# Nanobody side chains at the surface of a PaaI family thioesterase

## The target and its site

The target is a PaaI family thioesterase from Sphingomonadaceae, and the sequence used here may be only one domain of it. Enzymes of this family hydrolyse thioester bonds, typically in acyl-coenzyme A compounds.

Target sequence: MIVRLDPDGRARTRMFPERRHTNLADNLHGGTILSLIDVSLFSCSRMFGLIEAGTSVTLDLSVQFLGAGKADQPLDAVAELLKETRRLLFLRGLVEQDGEAIAAYSGTIRKPTAR

The binder is a nanobody, a single antibody domain that makes most of its contacts through three loops, CDR1, CDR2 and CDR3.

Starting nanobody sequence: QVQLQESGGGLVQAGGSLRLSCAASGNIFNIISMGWYRQAPGKERELVAGIRVVGSTKYADSVKGRFTISRDNAKNTVYLQMNSLKPEDTAVYYCAVRQFVDTETGKKKRYWGQGTQVTVSS

Folding the sequences together gives this model.
Amino acid sequence: MIVRLDPDGRARTRMFPERRHTNLADNLHGGTILSLIDVSLFSCSRMFGLIEAGTSVTLDLSVQFLGAGKADQPLDAVAELLKETRRLLFLRGLVEQDGEAIAAYSGTIRKPTAR
Amino acid sequence: QVQLQESGGGLVQAGGSLRLSCAASGNIFNIISMGWYRQAPGKERELVAGIRVVGSTKYADSVKGRFTISRDNAKNTVYLQMNSLKPEDTAVYYCAVRQFVDTETGKKKRYWGQGTQVTVSS
């Protein structure tokens, strides 16, 4: 997976799904999309400089599947920070492919305890 | 590589105001934060104000309440509004960005502009 901060302040996590991640109708399994989303929550929080070391925990994840994803082309999760508190990060994102929304998500991460 | 262009420095009387600008161009991806440092003759360069990519800000204690940092994402430009200026604010002001150079390891590097002189007369 490739991670980048875009100039607009969003973090982008990109994967290249393969045909083994699809069903017989050439659509990506929901589990593949969920796996990208899960990685996106962690990677964007790190890229935003909000977590460095230690263990963070996903407390909540809500996903709306909006469209079918395809193999053999880039699949992006694009996330933004909604709110940061002392202990929590509230994030939302969109899974995109070729200009189409594949899923929308929101998640809550508990930051690692400072030592 | 990111390129930084500062502007807005100059000579001003104590109590006056200036607004510094720093436009980023070239490699504008993976910027974690942008900010302003200053260096007076014979002193070490010190942080004045910073703004993270997520919008949160920080300030040196000596400038809190007088200086405001802001960012225009569409122009990739950071601003420093400096109010109630004092002779002790006299320095060369440097724009800086902190940027990932390796996103897998999390390795970061700071890049500097050329600096702009701010002189506050008494």

Residues in both chains are numbered sequentially along the sequences shown, so the nanobody numbers do not follow an antibody numbering scheme. All structures and outcomes described here were computed, and no laboratory measurement of binding supports any of them.

The site on the target has three parts. The first is a stretch near the start of the chain, from Val3 to Gly9, which offers exposed backbone along with the side chains of Arg4, Leu5, Asp6, Pro7 and Asp8. The second is the end of a helix, with Ser43, Arg46, Met47 and Phe48, running into a loop at Gly49 and Leu50. The third is a strand that contributes Leu81 and Glu84. The surface is therefore mixed: greasy patches around Met47, Phe48 and Leu81, with charges of both signs close by.

In the starting model, CDR1 of the nanobody lay along the first stretch. Its Ile28 touched target Pro7, its Phe29 covered Arg4, Asp6 and Pro7, and its Asn30 bonded to Leu5. CDR2 met the target through Arg52, Val53 and Val54, which reached Glu84, Gly9, Phe48 and Leu81. CDR3 placed Phe100 against Leu5 and Met47, and Thr103 against Met47, with a backbone hydrogen bond from Thr103 to Arg46. Outside the loops, framework residue Asn73 bonded to the backbone of Asp8.

Each trial below changed one nanobody residue in the best design so far, which at first was the starting design.

## Trial 1: Asn30Pro

The mutation Asn30Pro, in CDR1, ranked far worse than the starting design, which remained the best design so far. Asn30 had rested on target Arg4 and held Leu5 by two kinds of hydrogen bond, one between the two backbones and one from its side chain to the Leu5 backbone. With proline, the model gave no placement that could be trusted, so the new contacts are unknown. A likely reason for the drop is that proline has no polar side chain to replace the amide of asparagine.

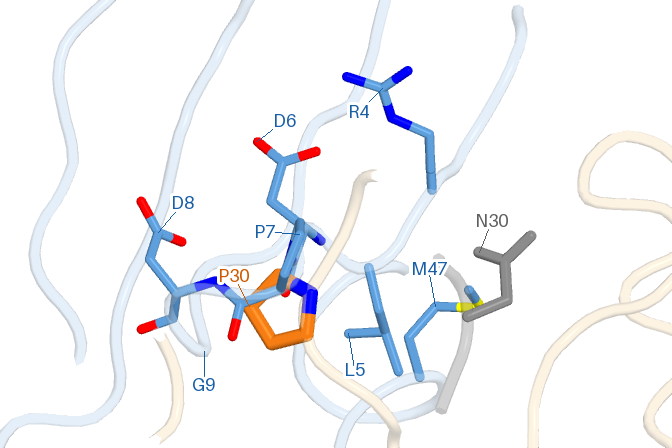
Asn30Pro, with the old side chain in gray, the new one in orange and target residues, including Arg4 and Leu5, in blue; the variant is laid onto the earlier design's pose. These views use one predicted model apiece and draw its polar contacts as dashes; the discussion ignores those that don't recur across predictions.

## Trial 2: Val54Asn

Val54Asn, in CDR2, was predicted to be strongly harmful, and the starting design was kept. Val54 had sat against Phe48 and Leu81 of the target, a nonpolar side chain on two nonpolar neighbors. The asparagine variant had no reliable modelled pose. The fall probably reflects the cost of putting a polar amide where the target offers mainly greasy surface.

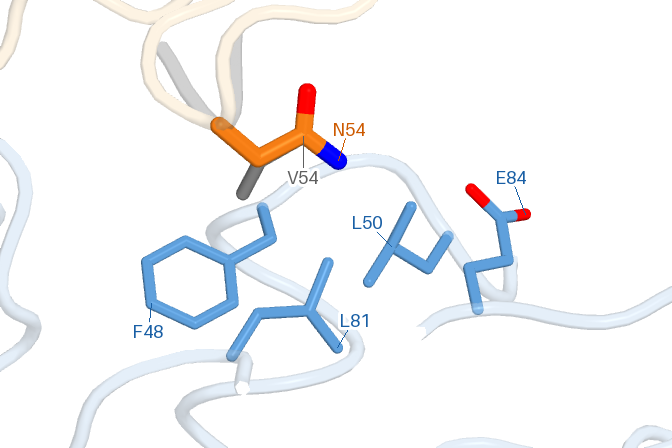
Val54Asn beside target residues Phe48, Leu50, Leu81 and Glu84, with the variant laid onto the earlier design's pose.

## Trial 3: Gly106Val

In CDR3, Gly106Val left the predicted ranking about where it was, so the starting design stayed in place. Gly106 had made no steady contact with the target. Valine did make one, against Arg46, but this brought no visible gain. Perhaps a small nonpolar side chain has little to offer a charged arginine.

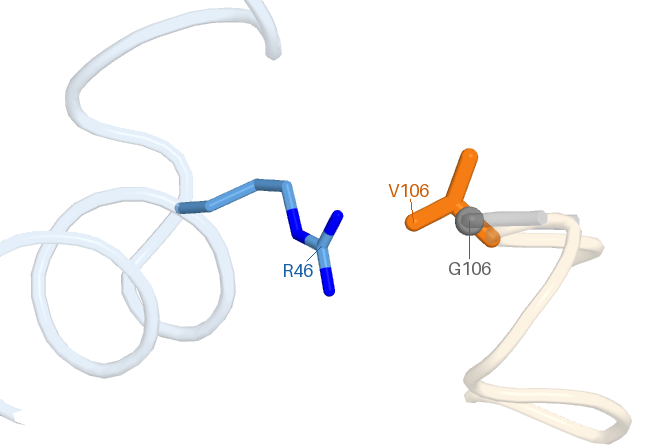
Gly106Val beside target residue Arg46.

## Trial 4: Asn30Glu

Predicted affinity was far lower with Asn30Glu, and the mutation was not carried forward. The residue at stake was again the CDR1 asparagine that touches Arg4 and bonds to Leu5. Glutamate is also polar, but it is longer and negatively charged, and it did not yield a dependable pose. Being polar was evidently not sufficient here; the added charge or length may be what the site rejects, though the model cannot say which.

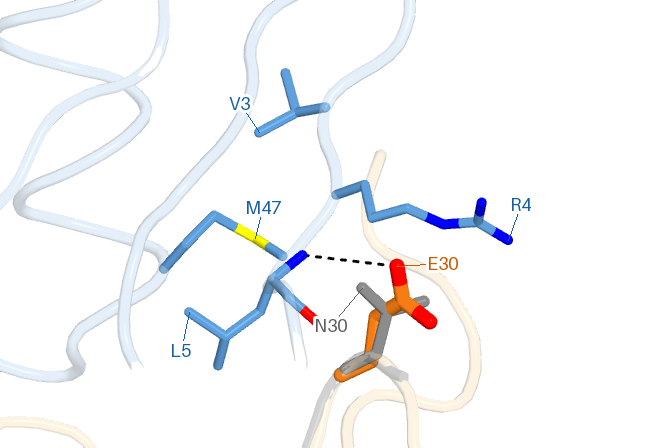
Asn30Glu beside target residues Val3, Arg4, Leu5 and Met47.

## Trial 5: Gly106Tyr

Gly106Tyr outperformed the starting design in silico and became the best design so far. The glycine had no steady partner on the target, whereas the tyrosine lay against both Arg46 and Met47. Valine at this position had reached only Arg46. The larger aromatic ring plausibly helps because it can cover the nonpolar Met47 as well as its charged neighbor.

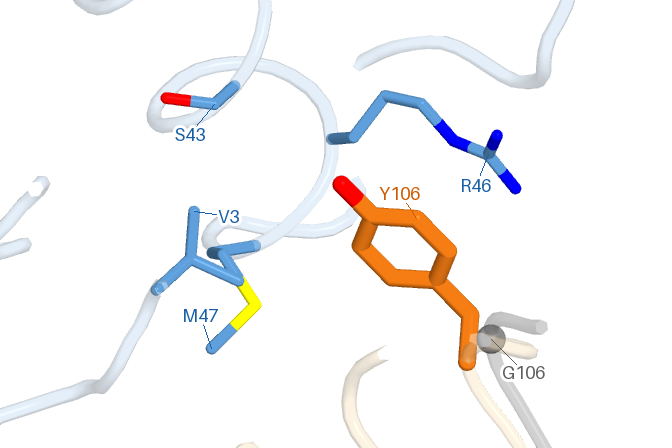
Gly106Tyr beside target residues Val3, Ser43, Arg46 and Met47.

## Trial 6: Ile32Leu

Made in the design carrying Tyr106, the CDR1 mutation Ile32Leu ranked better still and was carried forward. Ile32 had only grazed target Leu5, while Leu32 settled against Phe48. Elsewhere, Val54 gave up a contact with Leu50. The two side chains are equal in size and both nonpolar, so the gain probably comes from the different branching of leucine, which lets it meet the ring of Phe48.

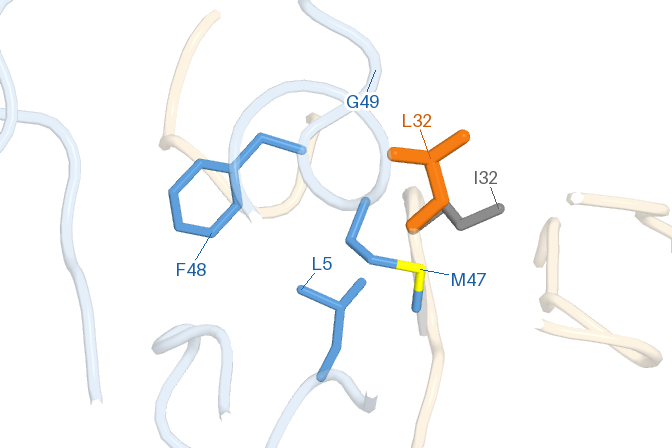
Ile32Leu beside target residues Leu5, Met47, Phe48 and Gly49.

## Trial 7: Tyr106Gly

Tyr106Gly, which returned this CDR3 position to its original residue, lowered the predicted affinity, and Tyr106 was retained. The tyrosine had covered Arg46 and Met47; the glycine left only a marginal touch on Arg46. Glycine has no side chain with which to fill that space, which fits the loss. The result also shows that the predicted benefit of tyrosine held once Leu32 was present.

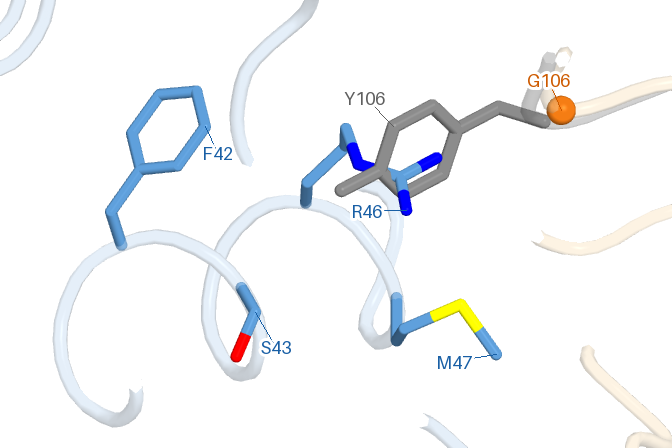
Tyr106Gly beside target residues Phe42, Ser43, Arg46 and Met47.

## Trial 8: Asn30Phe

With Asn30Phe in CDR1, computed binding went down by a large margin, and the best design so far did not change. Asn30 was still making its contact with Arg4 and its paired hydrogen bonds to Leu5. No believable pose emerged for the phenylalanine variant. Phenylalanine is bulky and has no polar group in its side chain, so it could not reproduce the side-chain bond to the Leu5 backbone.

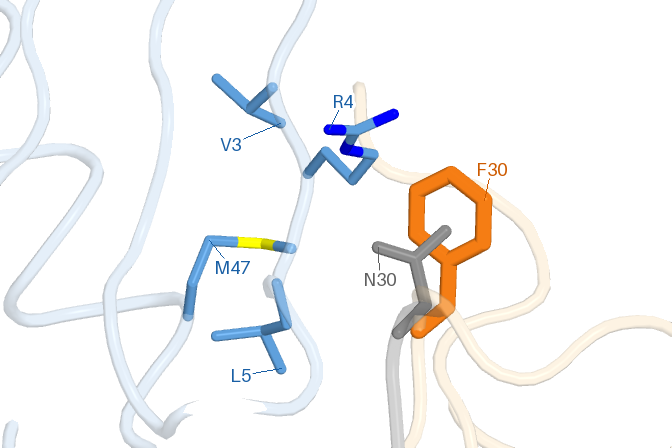
Asn30Phe beside target residues Val3, Arg4, Leu5 and Met47.

## Trial 9: Val53Phe

Val53Phe, in CDR2, underperformed the best design so far in silico and was dropped. On contacts alone this is surprising. Val53 had touched Gly9 and Phe48, and the phenylalanine kept both while adding Leu5, Asp6 and Arg10. In the same model, however, Thr103 in CDR3 lost a side-chain hydrogen bond to the backbone of Val3. The larger ring may have disturbed the fit nearby, but the contacts do not settle the matter.

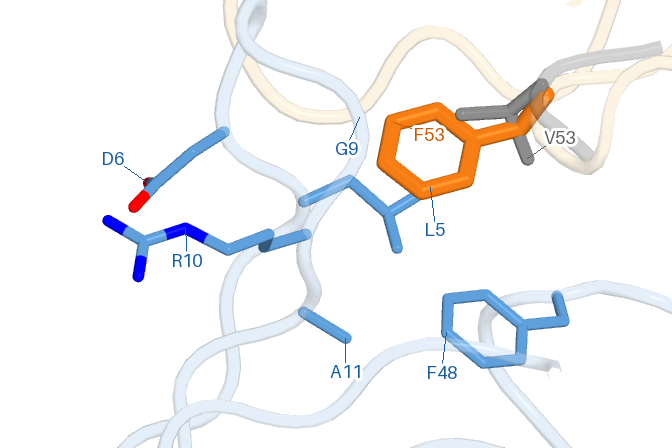
Val53Phe beside target residues Leu5, Asp6, Gly9, Arg10, Ala11 and Phe48.

## Trial 10: Val54Ile

Val54Ile was predicted to be harmless, ranking level with the best design so far, which was left as it was. Valine and isoleucine made the same contacts in CDR2, with Phe48 and Leu81 of the target. Isoleucine is only slightly larger and just as nonpolar, so a near-even result is reasonable.

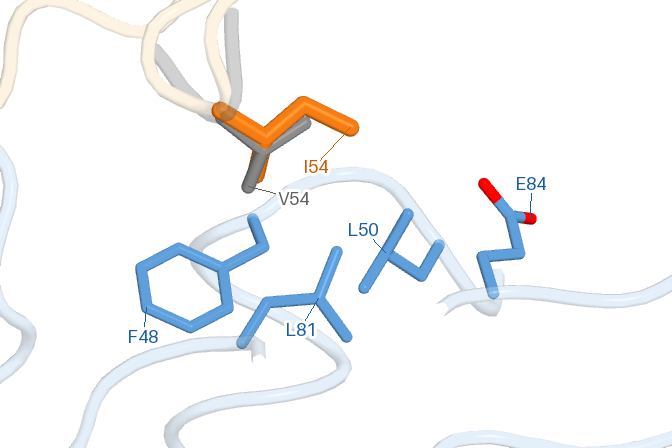
Val54Ile beside target residues Phe48, Leu50, Leu81 and Glu84.

## Trial 11: Phe100Ile

Phe100Ile, in CDR3, made little difference to the predicted ranking and was not adopted. Phe100 had lain against Leu5 and Met47, and isoleucine kept only Met47. There were changes at a distance too: Val54 gained a contact with Leu50, and Thr103 lost its hydrogen bond to the Val3 backbone. A nonpolar side chain on Met47 may be enough to hold the ranking level, although these gains and losses cannot be weighed separately.

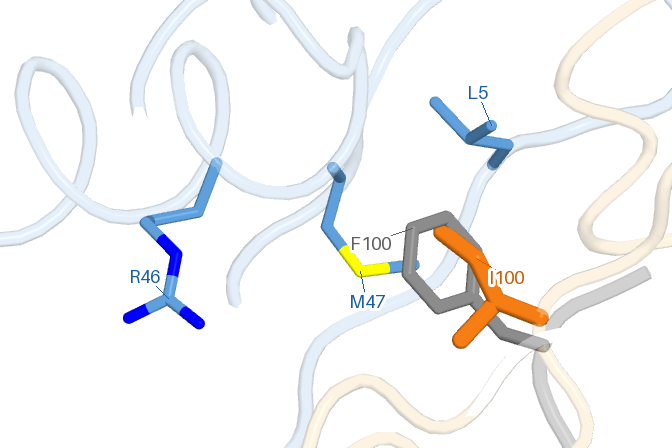
Phe100Ile beside target residues Leu5, Arg46 and Met47.

## Trial 12: Phe100Tyr

At the same CDR3 position, Phe100Tyr raised the predicted affinity and gave a new best design so far, with Tyr100 joining Tyr106 and Leu32. The tyrosine kept both of the phenylalanine's contacts, with Leu5 and Met47. It also formed side-chain hydrogen bonds to the backbone of Arg46 and Met47. Tyrosine is essentially phenylalanine with a hydroxyl group added, so those new bonds are the likeliest source of the gain.

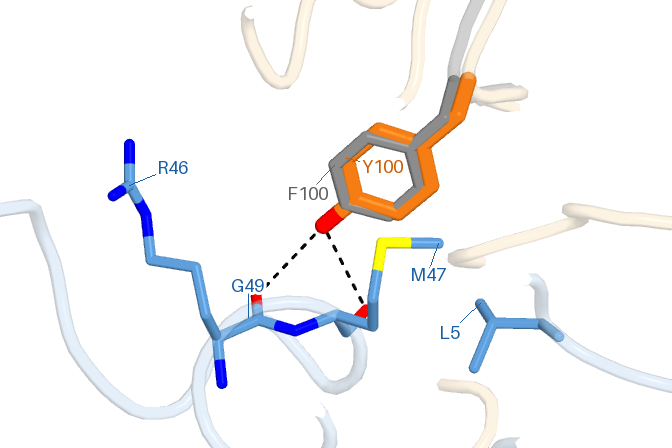
Phe100Tyr beside target residues Leu5, Arg46, Met47 and Gly49.

## Trial 13: Arg52Met

Arg52Met, in CDR2, ranked about the same as the best design so far, and Arg52 was kept. The arginine had formed a salt bridge with target Glu84. Methionine cannot do this, and its only contact was a faint one with Phe48. The salt bridge therefore appears to add little to the predicted ranking, perhaps because charged groups at a surface already interact well with water.

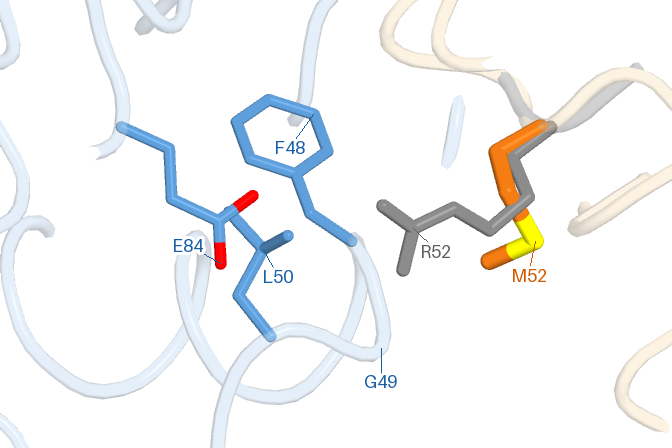
Arg52Met beside target residues Phe48, Gly49, Leu50 and Glu84.

## Trial 14: Asn30Val

Asn30Val was predicted to be severely harmful, and Asn30 stayed. This variant did have modelled contacts to examine. Valine turned up against Met47, and the bonds to Leu5 and the contact with Arg4 were gone. The rest of CDR1 suffered as well: Ile28 no longer touched Pro7, and Phe29 lost Arg4 and Asp6. A new salt bridge between the nanobody's Lys108 and target Glu52 did not make up for this. Valine's nonpolar side chain cannot replace the hydrogen bond made by the asparagine side chain, which may be why the loop lost its hold.

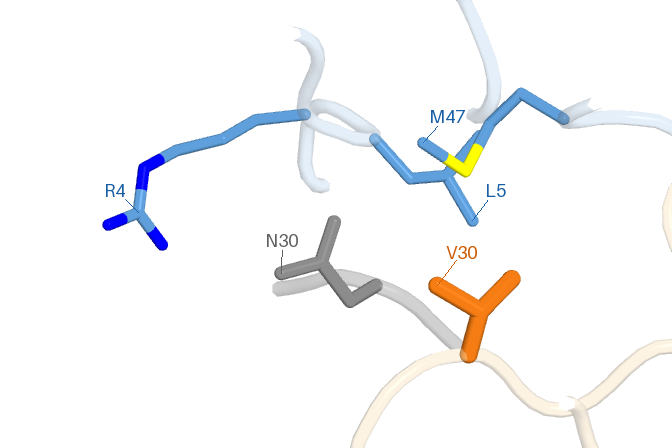
Asn30Val beside target residues Arg4, Leu5 and Met47.

## Trial 15: Val53Asp

Predicted affinity dropped steeply with Val53Asp, and the CDR2 valine was kept. Val53 had been touching Gly9 and Phe48. The aspartate variant gave no pose worth interpreting. A negative charge is a poor partner for Phe48, and target Asp6 lies close to this part of the site, so both loss of nonpolar contact and repulsion between like charges are possible causes.

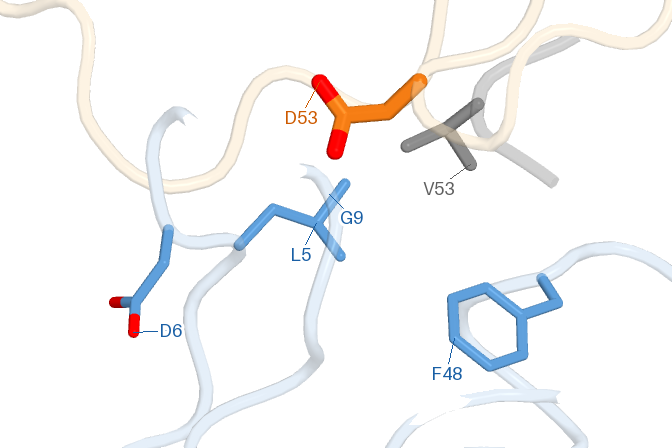
Val53Asp beside target residues Leu5, Asp6, Gly9 and Phe48.

## Trial 16: Phe29Leu

Phe29Leu, in CDR1, ranked worse than the best design so far and was set aside. Phe29 had spread over Arg4, Asp6 and Pro7, while the leucine held on to Pro7 alone. Leucine is nonpolar too, but it is smaller and lacks the flat aromatic ring, which probably explains the narrower coverage.

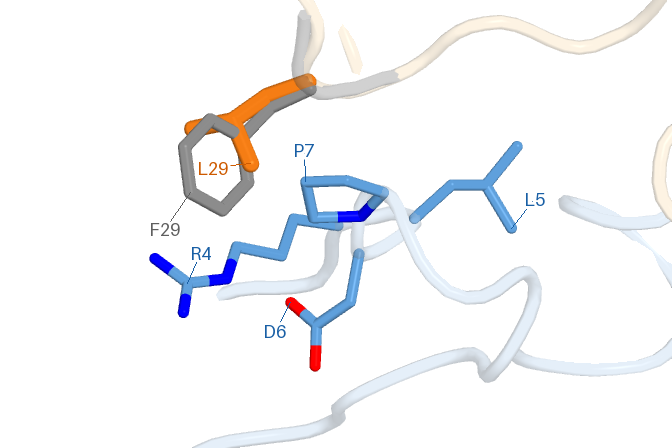
Phe29Leu beside target residues Arg4, Leu5, Asp6 and Pro7.

## Trial 17: Tyr100Thr

Replacing the newer CDR3 tyrosine, Tyr100Thr caused a large fall in computed binding, and Tyr100 remained. Threonine still met Met47 but lost Leu5 and the hydrogen bonds to the backbone of Arg46 and Met47. Leu32 also came away from Phe48, and Thr103 lost its bond to Val3, while Asn30 gained a contact with Met47. Threonine does carry a hydroxyl group, but it is much smaller than tyrosine and has no ring, so it seems unable to do both of tyrosine's jobs.

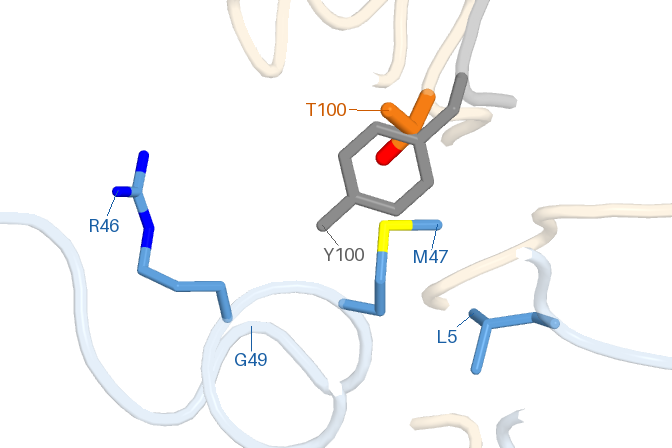
Tyr100Thr beside target residues Leu5, Arg46, Met47 and Gly49.

## Trial 18: Phe29Ile

Phe29Ile was predicted to be harmful, and the best design so far stood unchanged. The phenylalanine's contacts with Arg4, Asp6 and Pro7 all disappeared, leaving isoleucine with a slight touch on Leu5. As with leucine, a smaller side chain without an aromatic ring did not cover this part of the target.

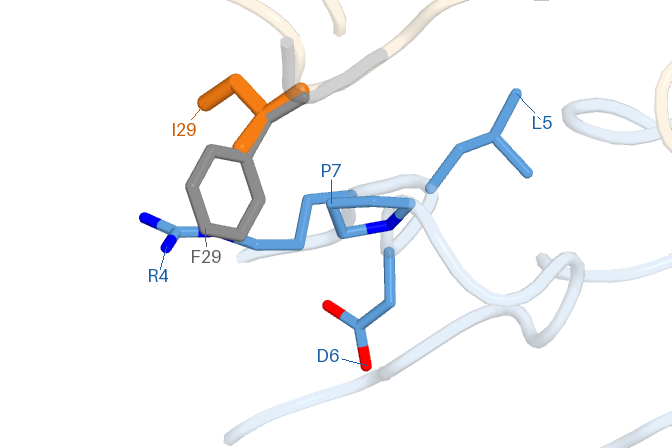
Phe29Ile beside target residues Arg4, Leu5, Asp6 and Pro7.

## The final design

The overall best was the design reached with Phe100Tyr. It differs from the start by Ile32Leu + Phe100Tyr + Gly106Tyr and ranked far better than the starting design, with a confidently modelled interface.

Final nanobody sequence: QVQLQESGGGLVQAGGSLRLSCAASGNIFNILSMGWYRQAPGKERELVAGIRVVGSTKYADSVKGRFTISRDNAKNTVYLQMNSLKPEDTAVYYCAVRQYVDTETYKKKRYWGQGTQVTVSS

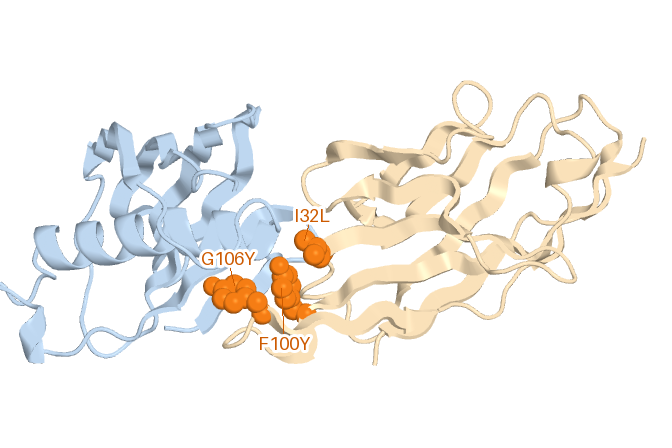
The whole final complex, with the target in pale blue, the nanobody in pale orange and the side chains that differ from the start, at positions 32, 100 and 106, as orange spheres.

## What this target wants from a binder

The predictions favor a binder that bonds to the target's backbone near Leu5 and covers the greasy end of the helix at Met47 and Phe48. Asn30 is the clearest anchor. Proline, glutamate, phenylalanine and valine all ranked far worse there, so the advice is to keep asparagine, whose side chain and backbone both bond to Leu5. Beside it, position 29 favors phenylalanine; leucine and isoleucine were both predicted to be worse and covered less of Arg4, Asp6 and Pro7. At position 32, leucine was preferred to isoleucine and gained Phe48, though no other residue was tried.

In CDR3, position 100 favors a tyrosine, which combines a broad ring with hydrogen bonds to the helix backbone. Phenylalanine and isoleucine ranked about equally with each other, below tyrosine, and threonine did badly. Position 106 also favors tyrosine, which covers Arg46 and Met47; valine gave no gain over glycine there, and going back to glycine cost predicted affinity.

CDR2 calls for restraint. Position 54 wants a modest nonpolar side chain against Phe48 and Leu81: valine and isoleucine ranked alike, and asparagine is best avoided. Position 53 favors valine over both the bulk of phenylalanine and, more strongly, the charge of aspartate. Arg52 looks open to change, since losing its salt bridge with Glu84 barely moved the ranking.

Two cautions apply. A longer list of contacts did not guarantee a better prediction, as Val53Phe showed. And each mutation was judged in the design of its moment, so its effect may differ in another binder.